The binder covered a surface formed by the target's N-terminal stretch, a hydrophobic patch of strand residues with adjoining loops, and part of a helix. The target was a barstar (barnase inhibitor) domain-containing protein from Hyphomicrobiales, and the binder was a 71-residue minibinder.

Target sequence: MIRPEPIRLAHGRKAHDGIFEADSGGSPWLAFDEGDDVVFWQPRTGDLATDCNRAFALGQDVIDNPATYSFDCNLNVFANPLDWLQAKRDGIVILDWSRAWSRLQDCPRIAIADELLFQFRRHFEPPHKPEIFVLTGRKAVAA

Starting binder: HSSPDVYLVMNVKDKTFHLVATEEDMKRVMEEHGEENTIALEISLEVAKVLGKFVPGWKFIVAPELRKLEQ

The predicted pose of the binder on its target:
Amino acid sequence: MIRPEPIRLAHGRKAHDGIFEADSGGSPWLAFDEGDDVVFWQPRTGDLATDCNRAFALGQDVIDNPATYSFDCNLNVFANPLDWLQAKRDGIVILDWSRAWSRLQDCPRIAIADELLFQFRRHFEPPHKPEIFVLTGRKAVAA
Amino acid sequence: HSSPDVYLVMNVKDKTFHLVATEEDMKRVMEEHGEENTIALEISLEVAKVLGKFVPGWKFIVAPELRKLEQ
């Protein structure tokens, strides 16, 4: 039997900016505590929202936990919260793909759900590639 | 004595949620379908109903004694 962290109920909706707005007349969402943020999931629509846009992923604490990678294990990335729950929360569900590179670039091994492969390839690269020049000293002399 | 939590058994092989009242019944469901095919959650009845009603493509089976509590 699994006795995971409490799953709470909240009524509301997802605002334009991805923030959950509480509303007693809104639809029911399941709420998961993620440190200084809360992740909300609407199982019918599949929508995900947060309380304050700090959470990168459901289950994000496992990303930097060395035990995640013990015995050649991988960080599992699931397509949806139901798959994540079925895997006993052993992995993450990404909320903000724009942060995928910065949050995951140092992971030794990632196992990604098949349906996420194209999305992962689109977002798993540096967000900016600066131009690099070699300092030669000649500019200081030529000036 | 407050309303107790319930047990939701997620049967991944058959895509079925089983809502049961007791740990004994939860264990029976898990044993019947194989522990490798089932995940159990001890959660509030209200949360369990949201999962059972709103996950597309899954069946939701409620134990008879829990149906009586709905009244």

Nothing was measured at the bench; all structures and effects on binding were computed. Each candidate was made from, and compared with, the best design so far, called the baseline. All changes were to binder residues.

## Candidate 1: Ala40→Gly

Ala40, on the binder's third strand, only grazed target Met1 and Ile2. Modelling Ala40→Gly suggested poorer binding. No reliable pose emerged, but with so little contact to lose, the cost may have come from glycine loosening the strand.

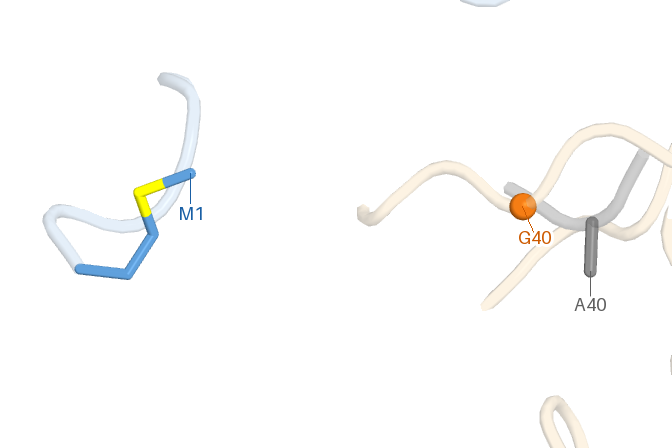
Ala40→Gly beside target Met1, with the old side chain in gray, the new in orange and target residues in blue. Only one of the repeated predictions is pictured each time, with dashes for its possible hydrogen bonds; the description keeps to bonds found in a majority of the models.

## Candidate 2: Glu46→Ser and Val55→Ala

Glu46, on the binder's second helix, rested against target Leu9, while loop residue Val55 brushed target Pro43 and Leu82. The pair was predicted to underperform the baseline badly. The binder could not be placed with confidence. Both side chains shrank, so lost packing at either was plausible.

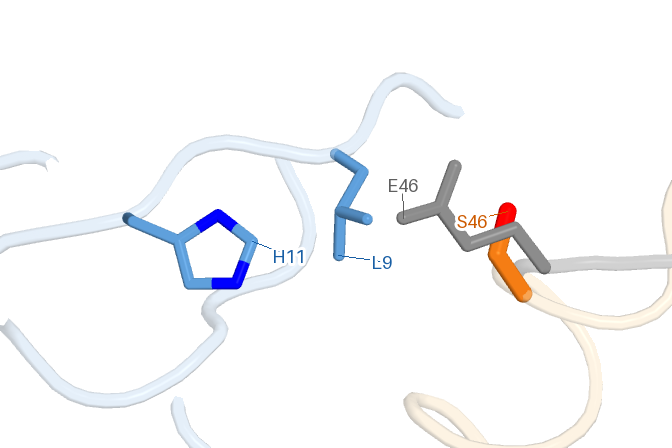
Glu46→Ser, laid onto the earlier design's pose, with target Leu9 and His11.

## Candidate 3: Leu41→Ser and Phe54→Trp

Leu41, on the third strand, lightly touched target Ile2. Phe54, on the second helix, lay against target Pro28, Pro43 and Arg44, sharing a backbone hydrogen bond with the last. With both changes, predicted binding dropped sharply. The pose was uncertain, and the loss of a hydrophobic strand residue could not be separated from the larger ring.

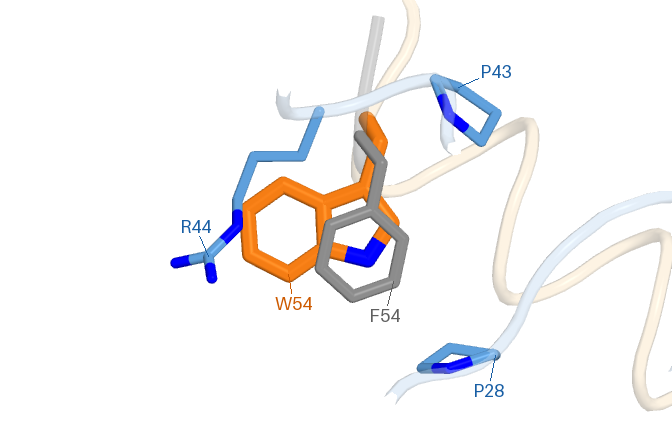
Phe54→Trp with target Pro28, Pro43 and Arg44.

## Candidate 4: Ala40→Phe and Phe54→Ile

Binder Ala40 sat at the fringe of target Met1 and Ile2, and binder Phe54 covered target Pro28, Pro43 and Arg44. Grafting both changes onto the baseline greatly loosened its modelled grip. No dependable pose resulted. Crowding at position 40 or a β-branched residue in the helix could have been responsible.

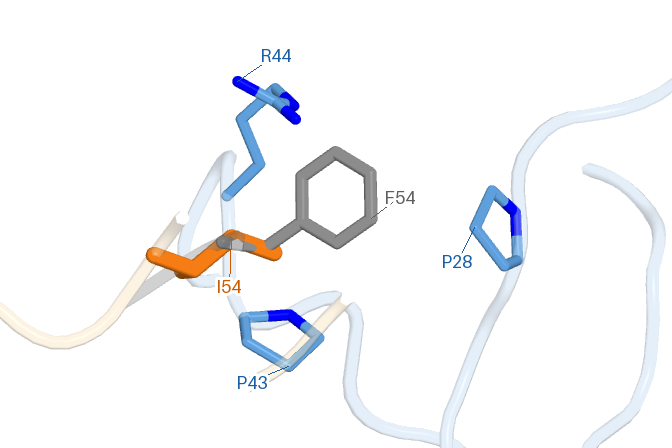
Phe54→Ile with target Pro28, Pro43 and Arg44.

## Candidate 5: Val50→Leu

Val50, on the second helix, nestled among target Pro28, Leu30 and Pro43. In the predictions, the leucine variant looked like a far worse binder than the baseline. It had no settled pose. Since leucine is hydrophobic and suits helices, the likely problem was too little room for a longer side chain.

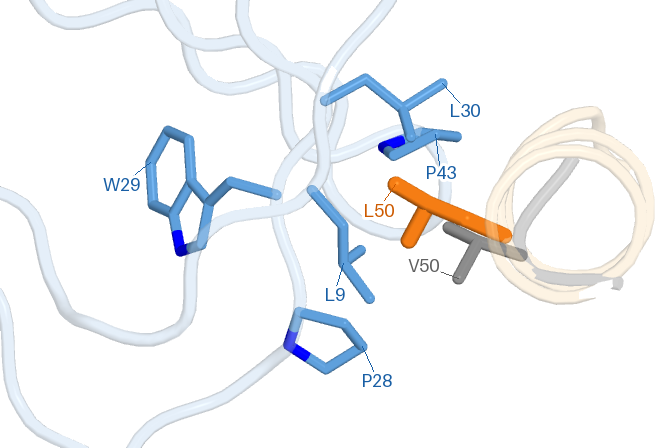
Val50→Leu, laid onto the earlier design's pose, with target Leu9, Pro28, Trp29, Leu30 and Pro43.

## Candidate 6: Val47→Trp

Val47, a turn earlier on the same helix, leaned on target Ile7. Modelling Val47→Trp pointed to much poorer binding. The binder's placement was unreliable; the bulky indole probably kept the helix from seating against the target.

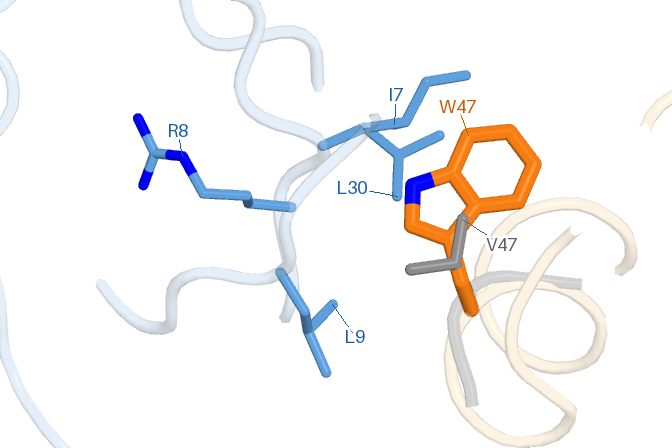
Val47→Trp, laid onto the earlier design's pose, with target Ile7, Arg8, Leu9 and Leu30.

## Candidate 7: Val12→Lys

Val12, in a binder loop, touched Gln86 on the target helix. Lysine there was predicted to outperform the baseline by a wide margin, and was carried forward. It kept that contact, while binder Phe17 gained packing with target Leu82, and binder Val50 with target Leu9. A long side chain with a charged tip may have suited the polar glutamine and let the binder settle more closely.

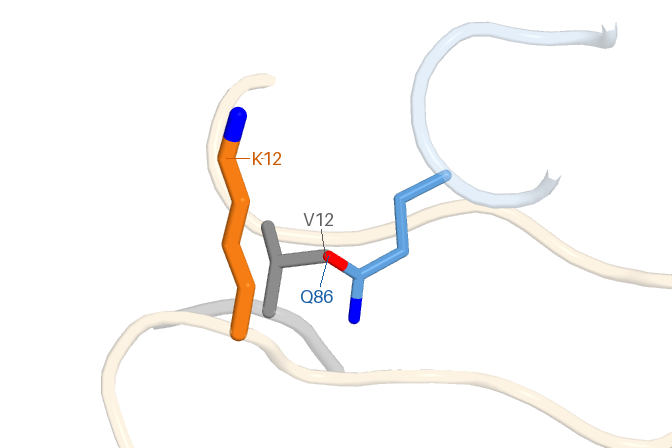
Val12→Lys with target Gln86.

## Candidate 8: Tyr7→Ile and Pro56→Tyr

Tyr7, on the first strand, had no stable target contact in this baseline, and loop residue Pro56 lay against target Arg44. Given both changes, computed binding fell. Neither new residue held a contact, and binder Val47 lost target Arg8, although binder Glu46 gained target Leu9. Losing proline's packing or rigidity may have mattered, but neither change was tested alone.

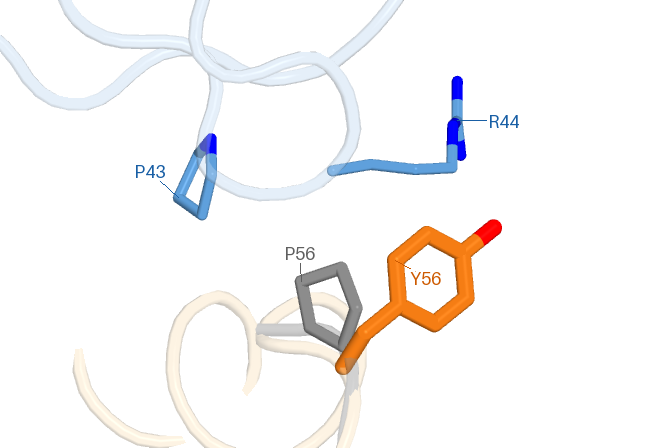
Pro56→Tyr with target Pro43 and Arg44.

## Candidate 9: Leu51→Trp

Leu51, on the second helix, pressed against target Leu30 and Trp41. Putting tryptophan there severely weakened the predicted grip. The ring kept both partners and reached target Leu82 and Leu85. However, binder Asp5 lost its salt bridge to target Arg3, and binder Val47 and Pro56 lost target Leu30 and Arg44, respectively. The added bulk apparently displaced the surrounding interface.

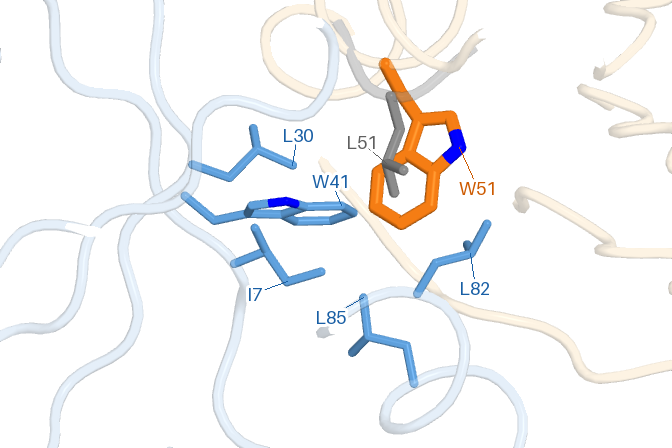
Leu51→Trp with target Ile7, Leu30, Trp41, Leu82 and Leu85.

## Candidate 10: Ala63→Ser

Ala63 sat in a binder loop with no lasting target contact. As modelled, the serine variant looked neither better nor worse than the baseline, and was not kept. Serine also made no steady contact, as expected of a small change away from the interface.

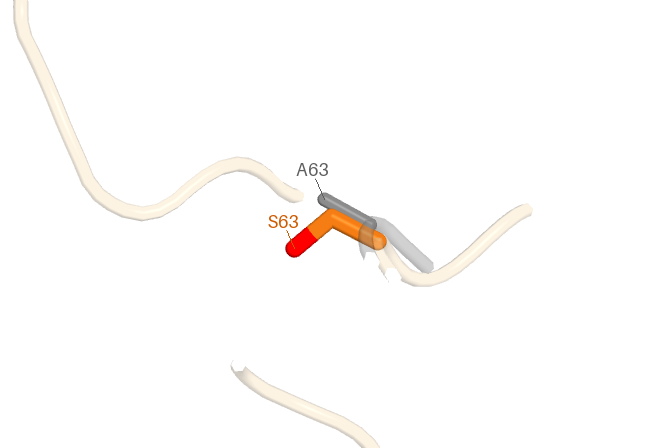
Ala63→Ser, with no target residue near enough to draw.

## Candidate 11: Glu42→Tyr

Glu42, on the third strand, formed a salt bridge with target Arg3. Modelling Glu42→Tyr suggested better binding, and this became the baseline. Tyr42 packed against target Arg3 and Pro4 and made a backbone hydrogen bond with target Glu5, which binder Leu41 and Ile43 now touched too. Binder Glu46 gained target Leu9, while binder Asp5 lost its salt bridge to target Arg3 and binder Phe54 lost target Pro43. Closer pairing with the target's N-terminal stretch seemed to outweigh the lost charge pairs.

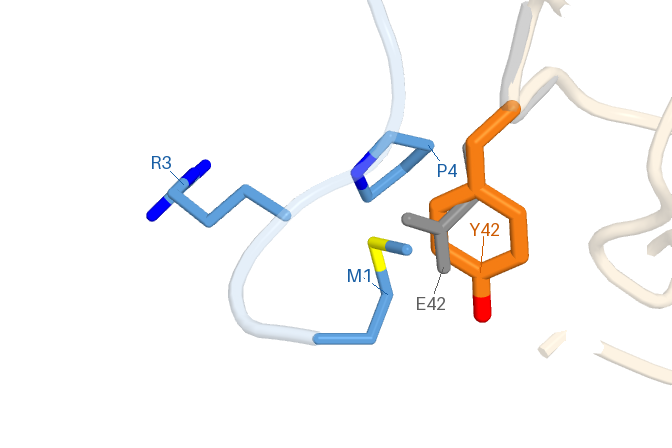
Glu42→Tyr with target Met1, Arg3 and Pro4.

## Candidate 12: Ile43→Trp

Ile43, next along the strand, rested on target Glu5. Tryptophan was predicted to fall far short of the baseline. It reached target Pro4, Ile7 and Leu85, but target Glu5 lost its hydrogen bond to binder Tyr42 and its packing with binder Leu41, and binder Val47 lost target Arg8. The ring probably wedged the paired backbones apart.

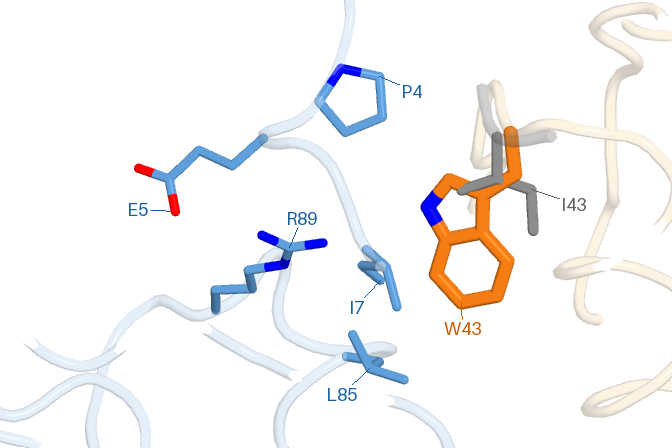
Ile43→Trp with target Pro4, Glu5, Ile7, Leu85 and Arg89.

## Candidate 13: Pro56→Met

Binder Pro56 lay against target Arg44. With methionine in this loop position, predicted binding stayed about level, and proline was retained. Met56 only skimmed the arginine, while binder Phe54 regained target Pro43, perhaps an even trade.

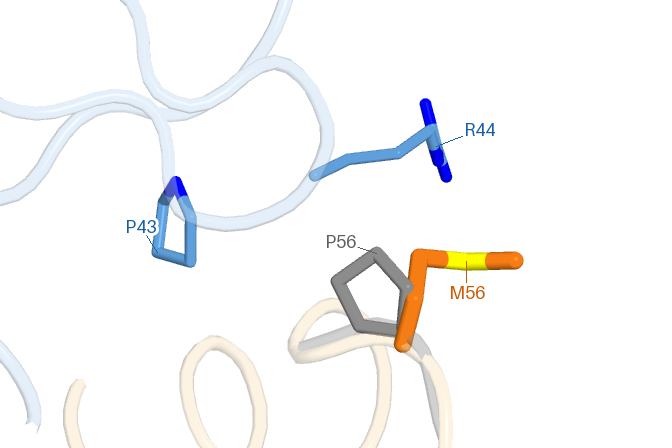
Pro56→Met with target Pro43 and Arg44.

## Candidate 14: Ile39→Val and Glu70→Val

Ile39, on the third strand, contacted target Gln86 and Lys88; Glu70, on the third helix, had no regular target partner. Together the changes improved the modelled grip, and both were carried forward. Val39 kept the same partners and Val70 gained none, so the contacts did not explain the gain or show which change produced it.

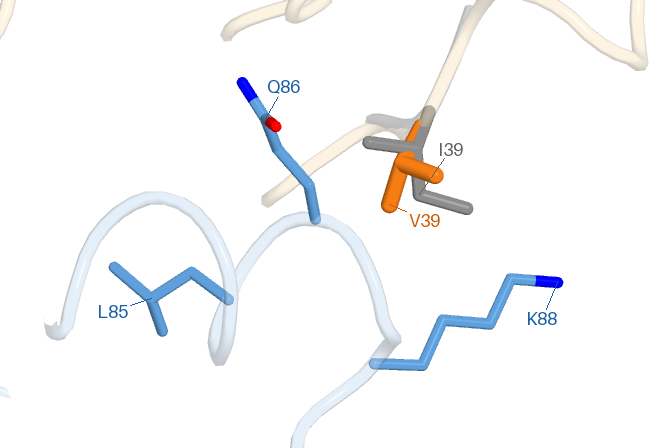
Ile39→Val with target Leu85, Gln86 and Lys88.

## Candidate 15: Phe54→Glu

Binder Phe54 now covered target Pro28 and Arg44. The glutamate variant was predicted to bind about as well as the baseline, and was not adopted. Glu54 packed against target Pro28, Pro43 and Arg44, hydrogen-bonded to target Gln42 and formed a salt bridge with the arginine. These polar interactions plausibly made up for the missing ring.

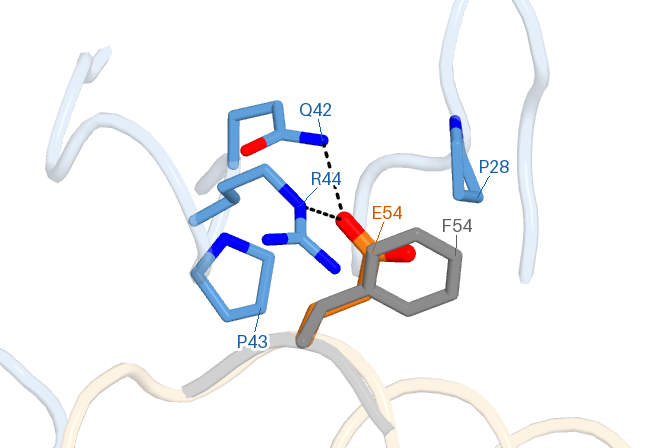
Phe54→Glu with target Pro28, Gln42, Pro43 and Arg44.

## Candidate 16: Ile43→Leu

Binder Ile43 touched target Glu5 from the third strand. Modelling Ile43→Leu suggested essentially unchanged binding, so isoleucine stayed. Leucine made the same contact, implying that size mattered more here than branching.

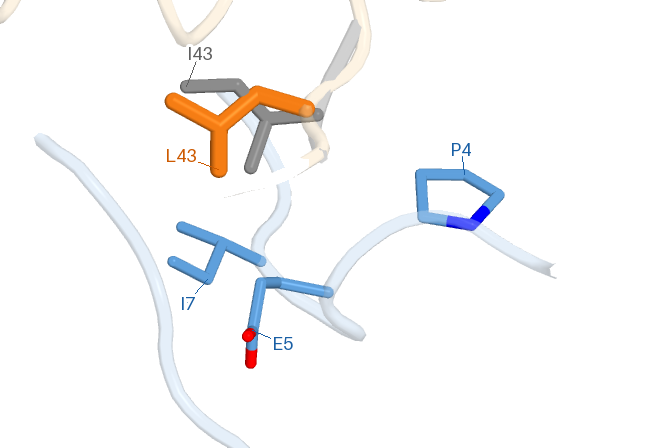
Ile43→Leu with target Pro4, Glu5 and Ile7.

## Candidate 17: Leu51→Val and Pro56→Tyr

Binder Leu51 sat on target Leu30 and Trp41, and binder Pro56 on target Arg44. This pair was predicted to trail the baseline by a large margin. No trustworthy pose was found. Valine may have been too short for the hydrophobic patch, although Pro56→Tyr, also present in the poorer candidate 8, could have contributed.

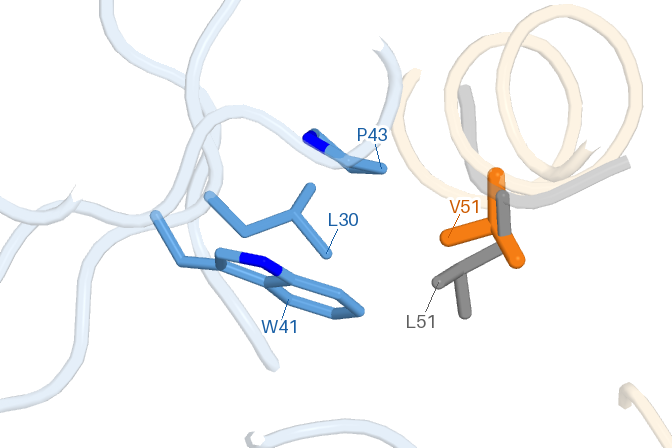
Leu51→Val with target Leu30, Trp41 and Pro43.

## The final design

Candidate 14 was the best overall, carrying Val12→Lys, Ile39→Val, Glu42→Tyr and Glu70→Val. It was predicted to bind far better than the start, with a confidently modelled interface.

Final binder: HSSPDVYLVMNKKDKTFHLVATEEDMKRVMEEHGEENTVALYISLEVAKVLGKFVPGWKFIVAPELRKLVQ

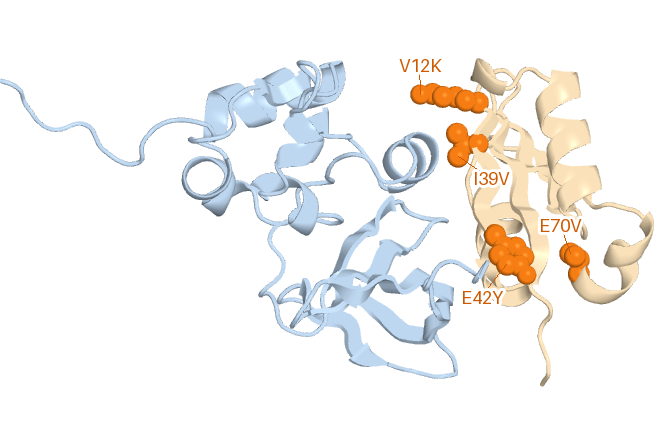
The final complex, with the target in pale blue, the binder in pale orange and side chains that differ from the start as orange spheres.

## What this target wants

The predictions favored compact hydrophobic side chains on the binder's second helix: Val47, Val50 and Leu51, over target Ile7, Pro28, Leu30, Trp41 and Pro43. Enlarging any of them was costly. Nearer target Arg44 there was more latitude, with binder position 54 accepting phenylalanine or glutamate, and position 56 proline or methionine.

Along the target's N-terminal stretch, they favored binder Tyr42 against target Arg3 and Pro4, backbone pairing with target Glu5, and isoleucine or leucine at binder position 43. Around the target helix, binder Met10, Phe17, Val39, Leu41 and Trp58 supplied hydrophobic cover for target Leu82, Leu85, Gln86 and Lys88, though none was varied alone. At binder position 12, lysine was strongly preferred to valine.

The predictions argued against glycine at binder position 40, leucine at 50, and tryptophan at 43, 47 or 51. Tyrosine at 56 remained suspect, having appeared only in losing pairs. Overall, they favored side chains that fitted the available space over large ones that reached new partners at the expense of neighboring contacts.